Client: My target is a DUF1508 domain-containing protein from Oribacterium sp. KHPX15: MGYKYFIKKGGKGYYFGLFPNNNNNQPLAISGDYTTYKEAEEAIVDLKSLMKSSTELFHISKEDTGYFLKLIENDKGIVFHRDIAFPHRYEALHCIERVYKNFDAPLKIK

The starting design is a 77-residue minibinder: SERERYAREIARLERELLRVFVKLGGSTSENDAAATEADRERRRQIARRNAGQRDYYIDRMVSIHARIKELRALLNA

How does it sit?

Consultant: All structures and binding effects here are computed, not measured. The binder's strand pairs through S27 and S29 with the target backbone at F58, I60 and K62. From helix 1, F21 nestles among target F58, I60, L93 and I96, while E14 and L17 meet target Y90. Helix 3 follows the target helix from Y90 to K101.

Client: How does E30R+R72Q fare against the start?

Consultant: It is predicted to fare worse. Strand residue E30 loses its salt bridge to target R89, and Q72 in helix 3 only grazes target Y90, which the arginine hydrogen-bonds. Either loss could matter. The start remains the working design.

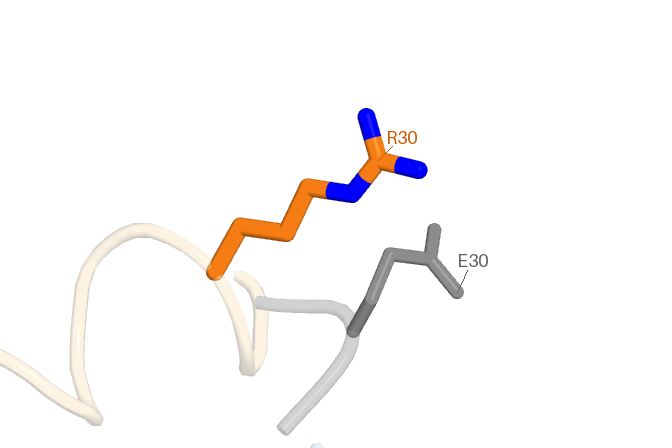
E30R, with the old binder overlaid on the new pose, old side chain gray and new orange; target residues, otherwise blue, are too distant to appear. The close-ups each come from a single predicted structure, whose polar contacts are dashed; only those that persist from model to model count as bonds in the text.

Client: Claim: S29E+R54Q binds better than the working design. Agree or disagree?

Consultant: Disagree; predicted binding is far worse. Strand position 29 loses its backbone bond to target K62. In helix 3, R54 reaches the backbone of target M51 and S54, whereas the shorter glutamine bonds only to S54.

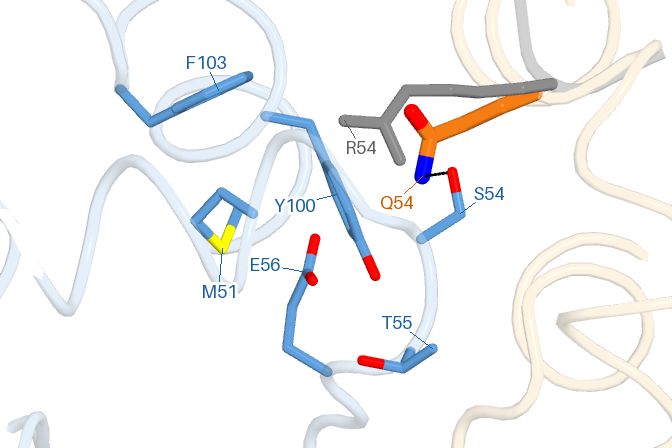
R54Q near target M51, S54, T55 and Y100.

Client: Sort L18D+V62I: stronger binder, weaker binder or no change?

Consultant: Much weaker, as modelled. D18 in helix 1 gains a salt bridge to target R89, and I62 in helix 3 touches target K101 as well as E97. These added contacts don't explain the drop.

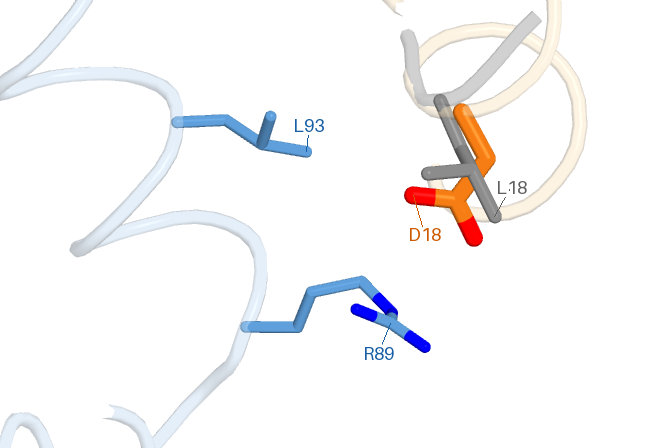
L18D beside target R89 and L93.

Client: True or false: F21V+T28D would outperform the working design.

Consultant: False, it is expected to underperform badly. No reliable pose emerges. Valine probably cannot fill the hydrophobic patch that F21 occupies, though the new charge on the binder's strand may contribute.

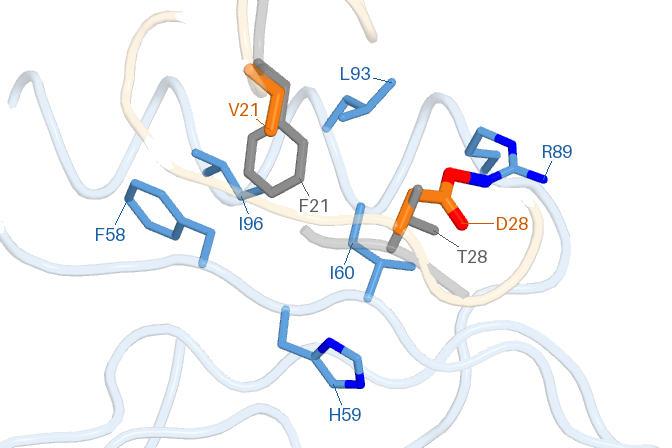
F21V+T28D with target F58, H59, I60, R89, L93 and I96.

Client: Is L18D alone likely to harm binding?

Consultant: Yes, it is predicted to be harmful. The bridge to target R89 forms again, but binder H65 loses its hydrogen bond to target H94. A carboxylate may be costly near target L93. The milder drop suggests V62I adds harm in the pair.

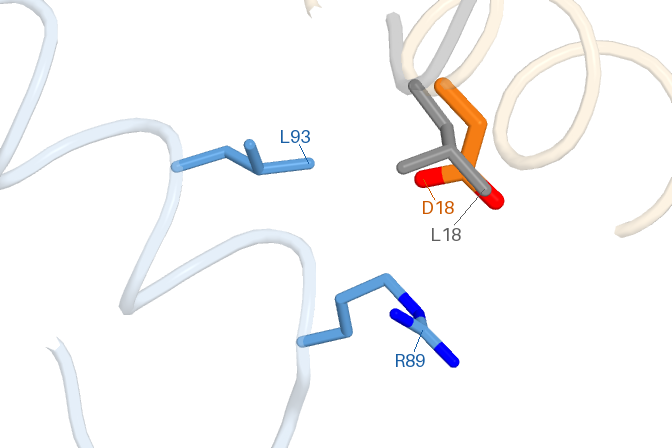
L18D alone, with target R89 and L93.

Client: Real talk, is I58R bad news for binding?

Consultant: Yes, modelled binding suffers greatly. I58 in helix 3 lies against target Y100 and K101. Arginine keeps Y100 but bonds to the target backbone at M51 and S54, apparently competing with binder R54, which loses M51. Binder D59's salt bridge to target K101 also goes.

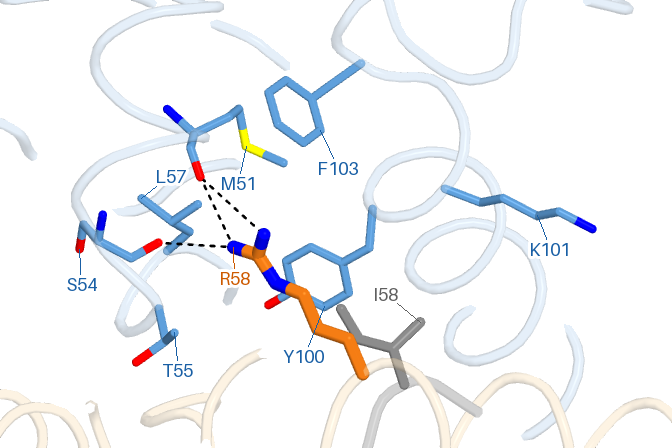
I58R among target M51, S54, Y100 and K101.

Client: Briefly, how does R54A+R72E compare with the working design?

Consultant: It fares far worse in the prediction, with no dependable pose. Alanine cannot reproduce R54's hydrogen bonds to the target backbone, a plausible cause, but the two helix 3 mutations aren't separated here.

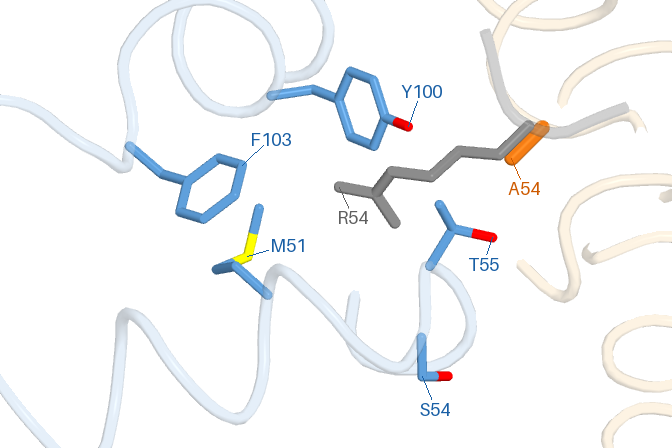
R54A near target M51, S54 and T55.

Client: Claim: T28V+K69R is the better binder. Do you agree?

Consultant: Agreed, it is predicted to bind better and becomes the working design. On the strand, T28 only brushes the target, while V28 rests against target I60 and R89. Valine suits both a strand and a nonpolar neighbour. Binder R43 also gains contacts with target L57 and F58. Position 69 in helix 3 has no lasting contact either way, though its share isn't isolated.

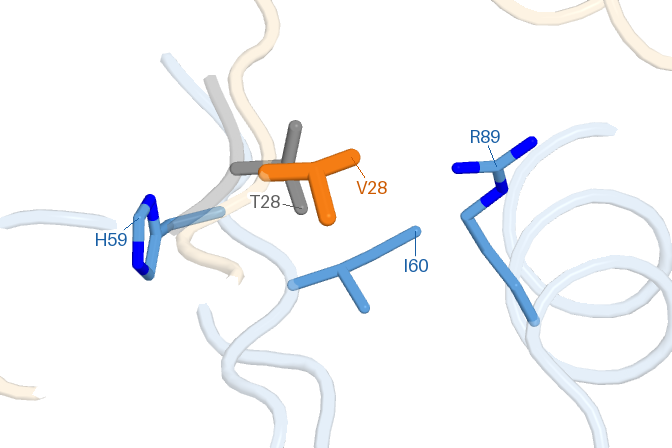
T28V with target H59, I60 and R89.

Client: Which bin for V62A: stronger, weaker or no change?

Consultant: Essentially no predicted change, so V62 stays. Valine now touches target E97 and K101; alanine keeps only E97, suggesting that the extra bulk contributes little.

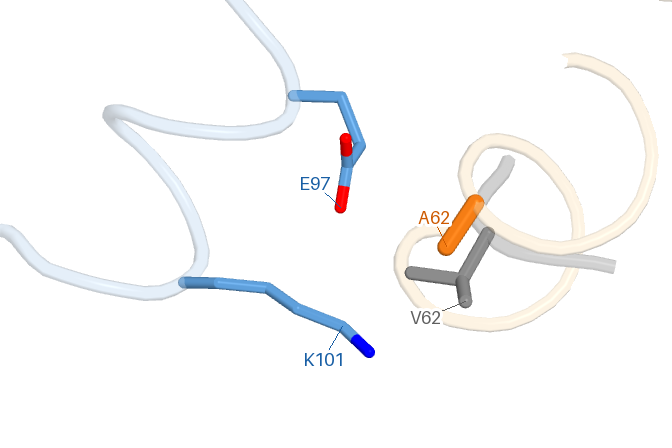
V62A beside target E97 and K101.

Client: True or false: R15E would beat the working design.

Consultant: True, it is expected to, and it is carried forward. R15 in helix 1 has no stable partner, whereas glutamate forms a salt bridge with target R89. Replacing a like charge with an opposite one probably explains the gain.

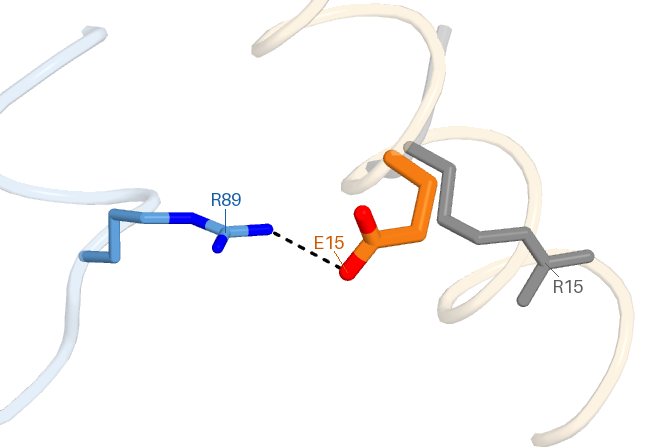
R15E with target R89.

Client: Is G25M+N31H likely to be harmful?

Consultant: Yes, severely so by prediction, and the pose becomes uncertain. Both sit in binder loops: G25 skims target L57 and F58, and N31 shares a backbone bond with target K62. Larger residues may disturb the strand between them.

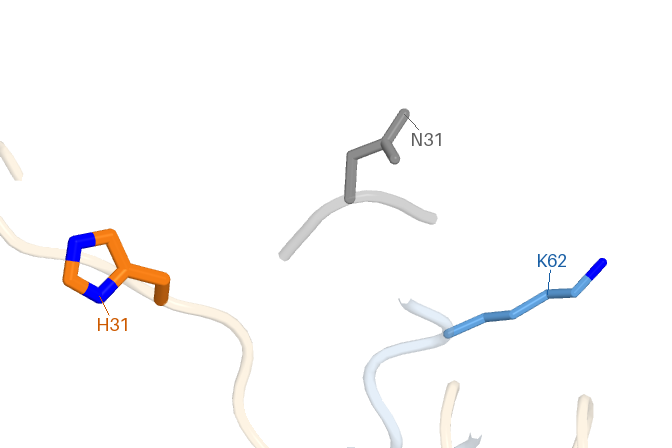
N31H, laid onto the earlier design's pose, near target K62.

Client: Real talk, is L24Q+R69H bad news?

Consultant: Yes, computed binding falls sharply. L24 in helix 1 now leans on target Y100, which polar glutamine scarcely reaches. In helix 2, R40 and R44 lose contacts with target L57, I72 and E73. Position 69 stays unengaged, so losing leucine is the likelier cause.

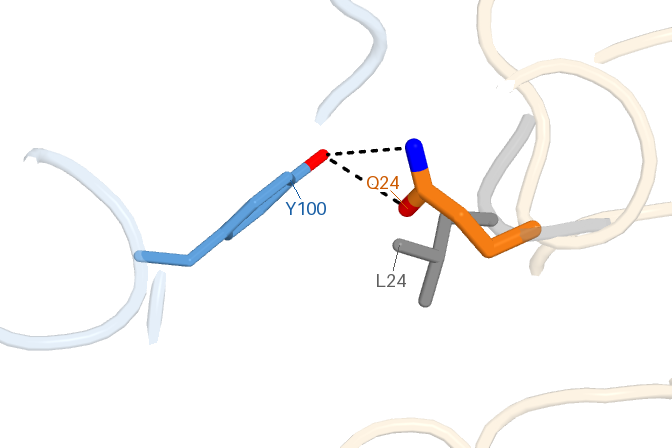
L24Q beside target Y100.

Client: How does E15G+L24E fare?

Consultant: Far worse, as predicted, with no trustworthy pose. Glycine removes the carboxylate that pairs with target R89 and may loosen helix 1, while glutamate puts charge where leucine meets target Y100.

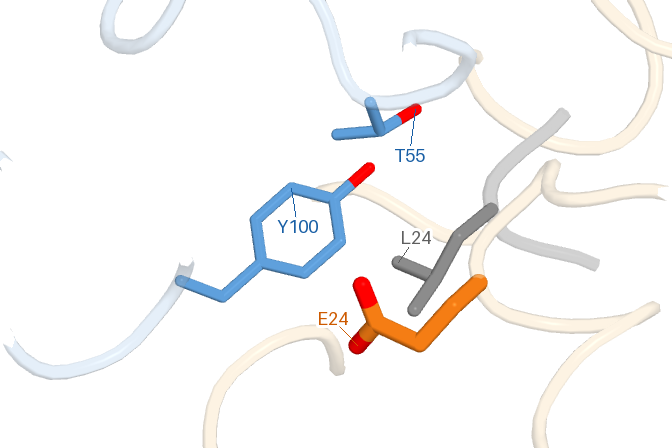
L24E with target T55 and Y100.

Client: Claim: S29N+A47L improves on the working design. Agree or disagree?

Consultant: Disagree; it is modelled to bind worse. N29 keeps the strand pairing, and L47 in helix 2 gains contact with target T55. However, binder N31 and D32 lose hydrogen bonds to target K62 and S61, perhaps because the strand's end shifts.

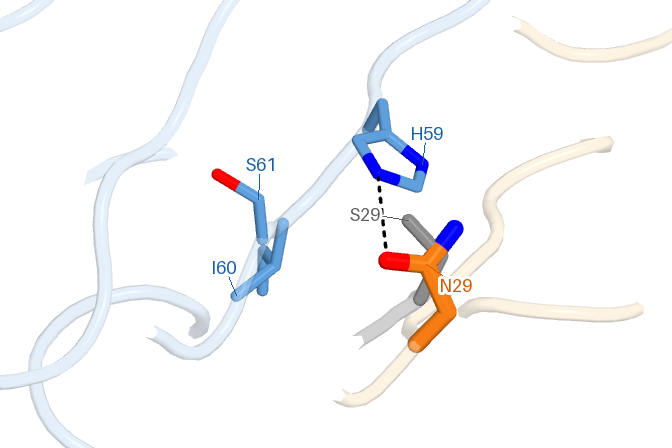
S29N near target H59, I60 and S61.

Client: Sort E14D+R72E: stronger, weaker or unchanged?

Consultant: Stronger by prediction, making it the working design. D14 in helix 1 keeps target Y90 and adds a salt bridge to target R89. R72 has drifted almost clear of Y90, but E72 hydrogen-bonds and lies against it, despite the like charge of target E91 nearby. Binder I10 joins in on Y90. Neither mutation can take sole credit.

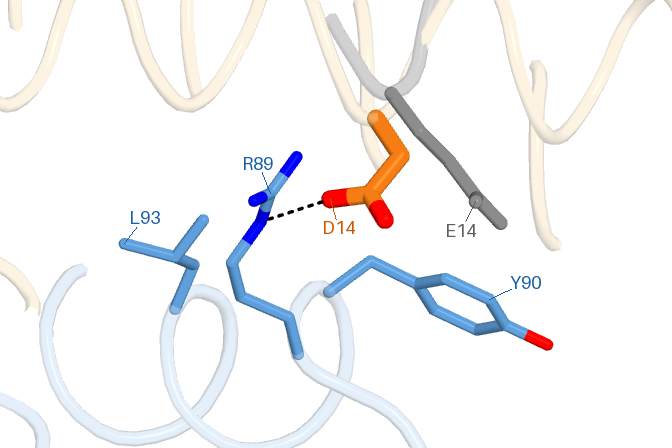
E14D with target R89, Y90 and L93.

Client: True or false: S29E+R44E would outperform that design.

Consultant: False, it is expected to underperform. E29 retains the backbone pairing but lacks serine's hydrogen bond to target H59. In helix 2, positions 40 and 44 both lose salt bridges to target E73, which plausibly repels the new E44.

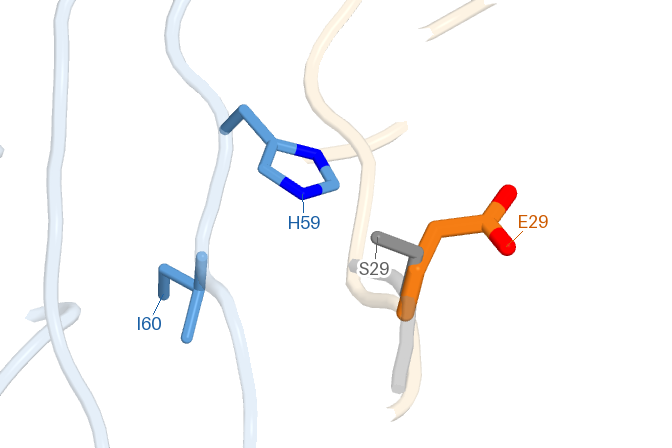
S29E beside target H59 and I60.

Client: Is N31S likely to harm binding?

Consultant: No, it is predicted to be about neutral, and N31 stays. The loop's backbone bond to target K62 goes, as do binder D32's contacts with target S61 and E63, while binder V28 regains target R89. Those loop contacts may be dispensable or offset.

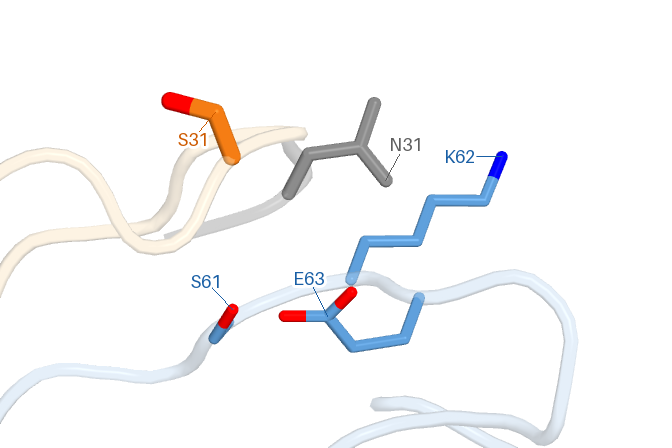
N31S with target S61, K62 and E63.

Client: Which design comes out best overall?

Consultant: The one carrying E14D+R15E+T28V+K69R+R72E, predicted to bind far better than the start, with a confidently modelled interface: SERERYAREIARLDEELLRVFVKLGGSVSENDAAATEADRERRRQIARRNAGQRDYYIDRMVSIHARIRELEALLNA

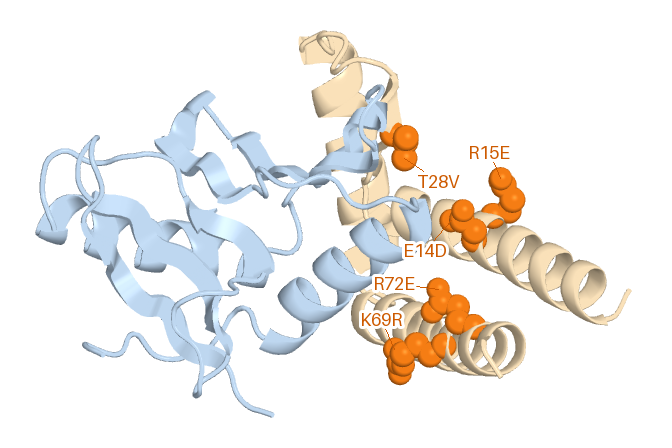
The final complex, target pale blue and binder pale orange, with side chains that differ from the start as orange spheres.

Client: So what does this target want from a binder?

Consultant: The predictions favor a strand paired along target F58 to K62, with serines at binder 27 and 29 and valine at 28. Beside it they favor hydrophobic side chains: F21 against target F58, I60, L93 and I96, L17 and M61 on target L93, and L24 and I58 on target Y100.

Around that core, they favor complementary charges: acids at binder 14 and 15 for target R89, D59 for target K101, and arginines at 40 and 44 for target E73. Binder R54 supplies a long hydrogen-bond donor for target M51 and S54, while I10, L17, I68 and E72 surround target Y90.

They argue against aspartate at binder 18 and arginine at 58, even though each makes new polar contacts. On the weaker evidence of paired mutations, they also disfavor shrinking F21 or R54, making L24 polar, and enlarging G25 or S29.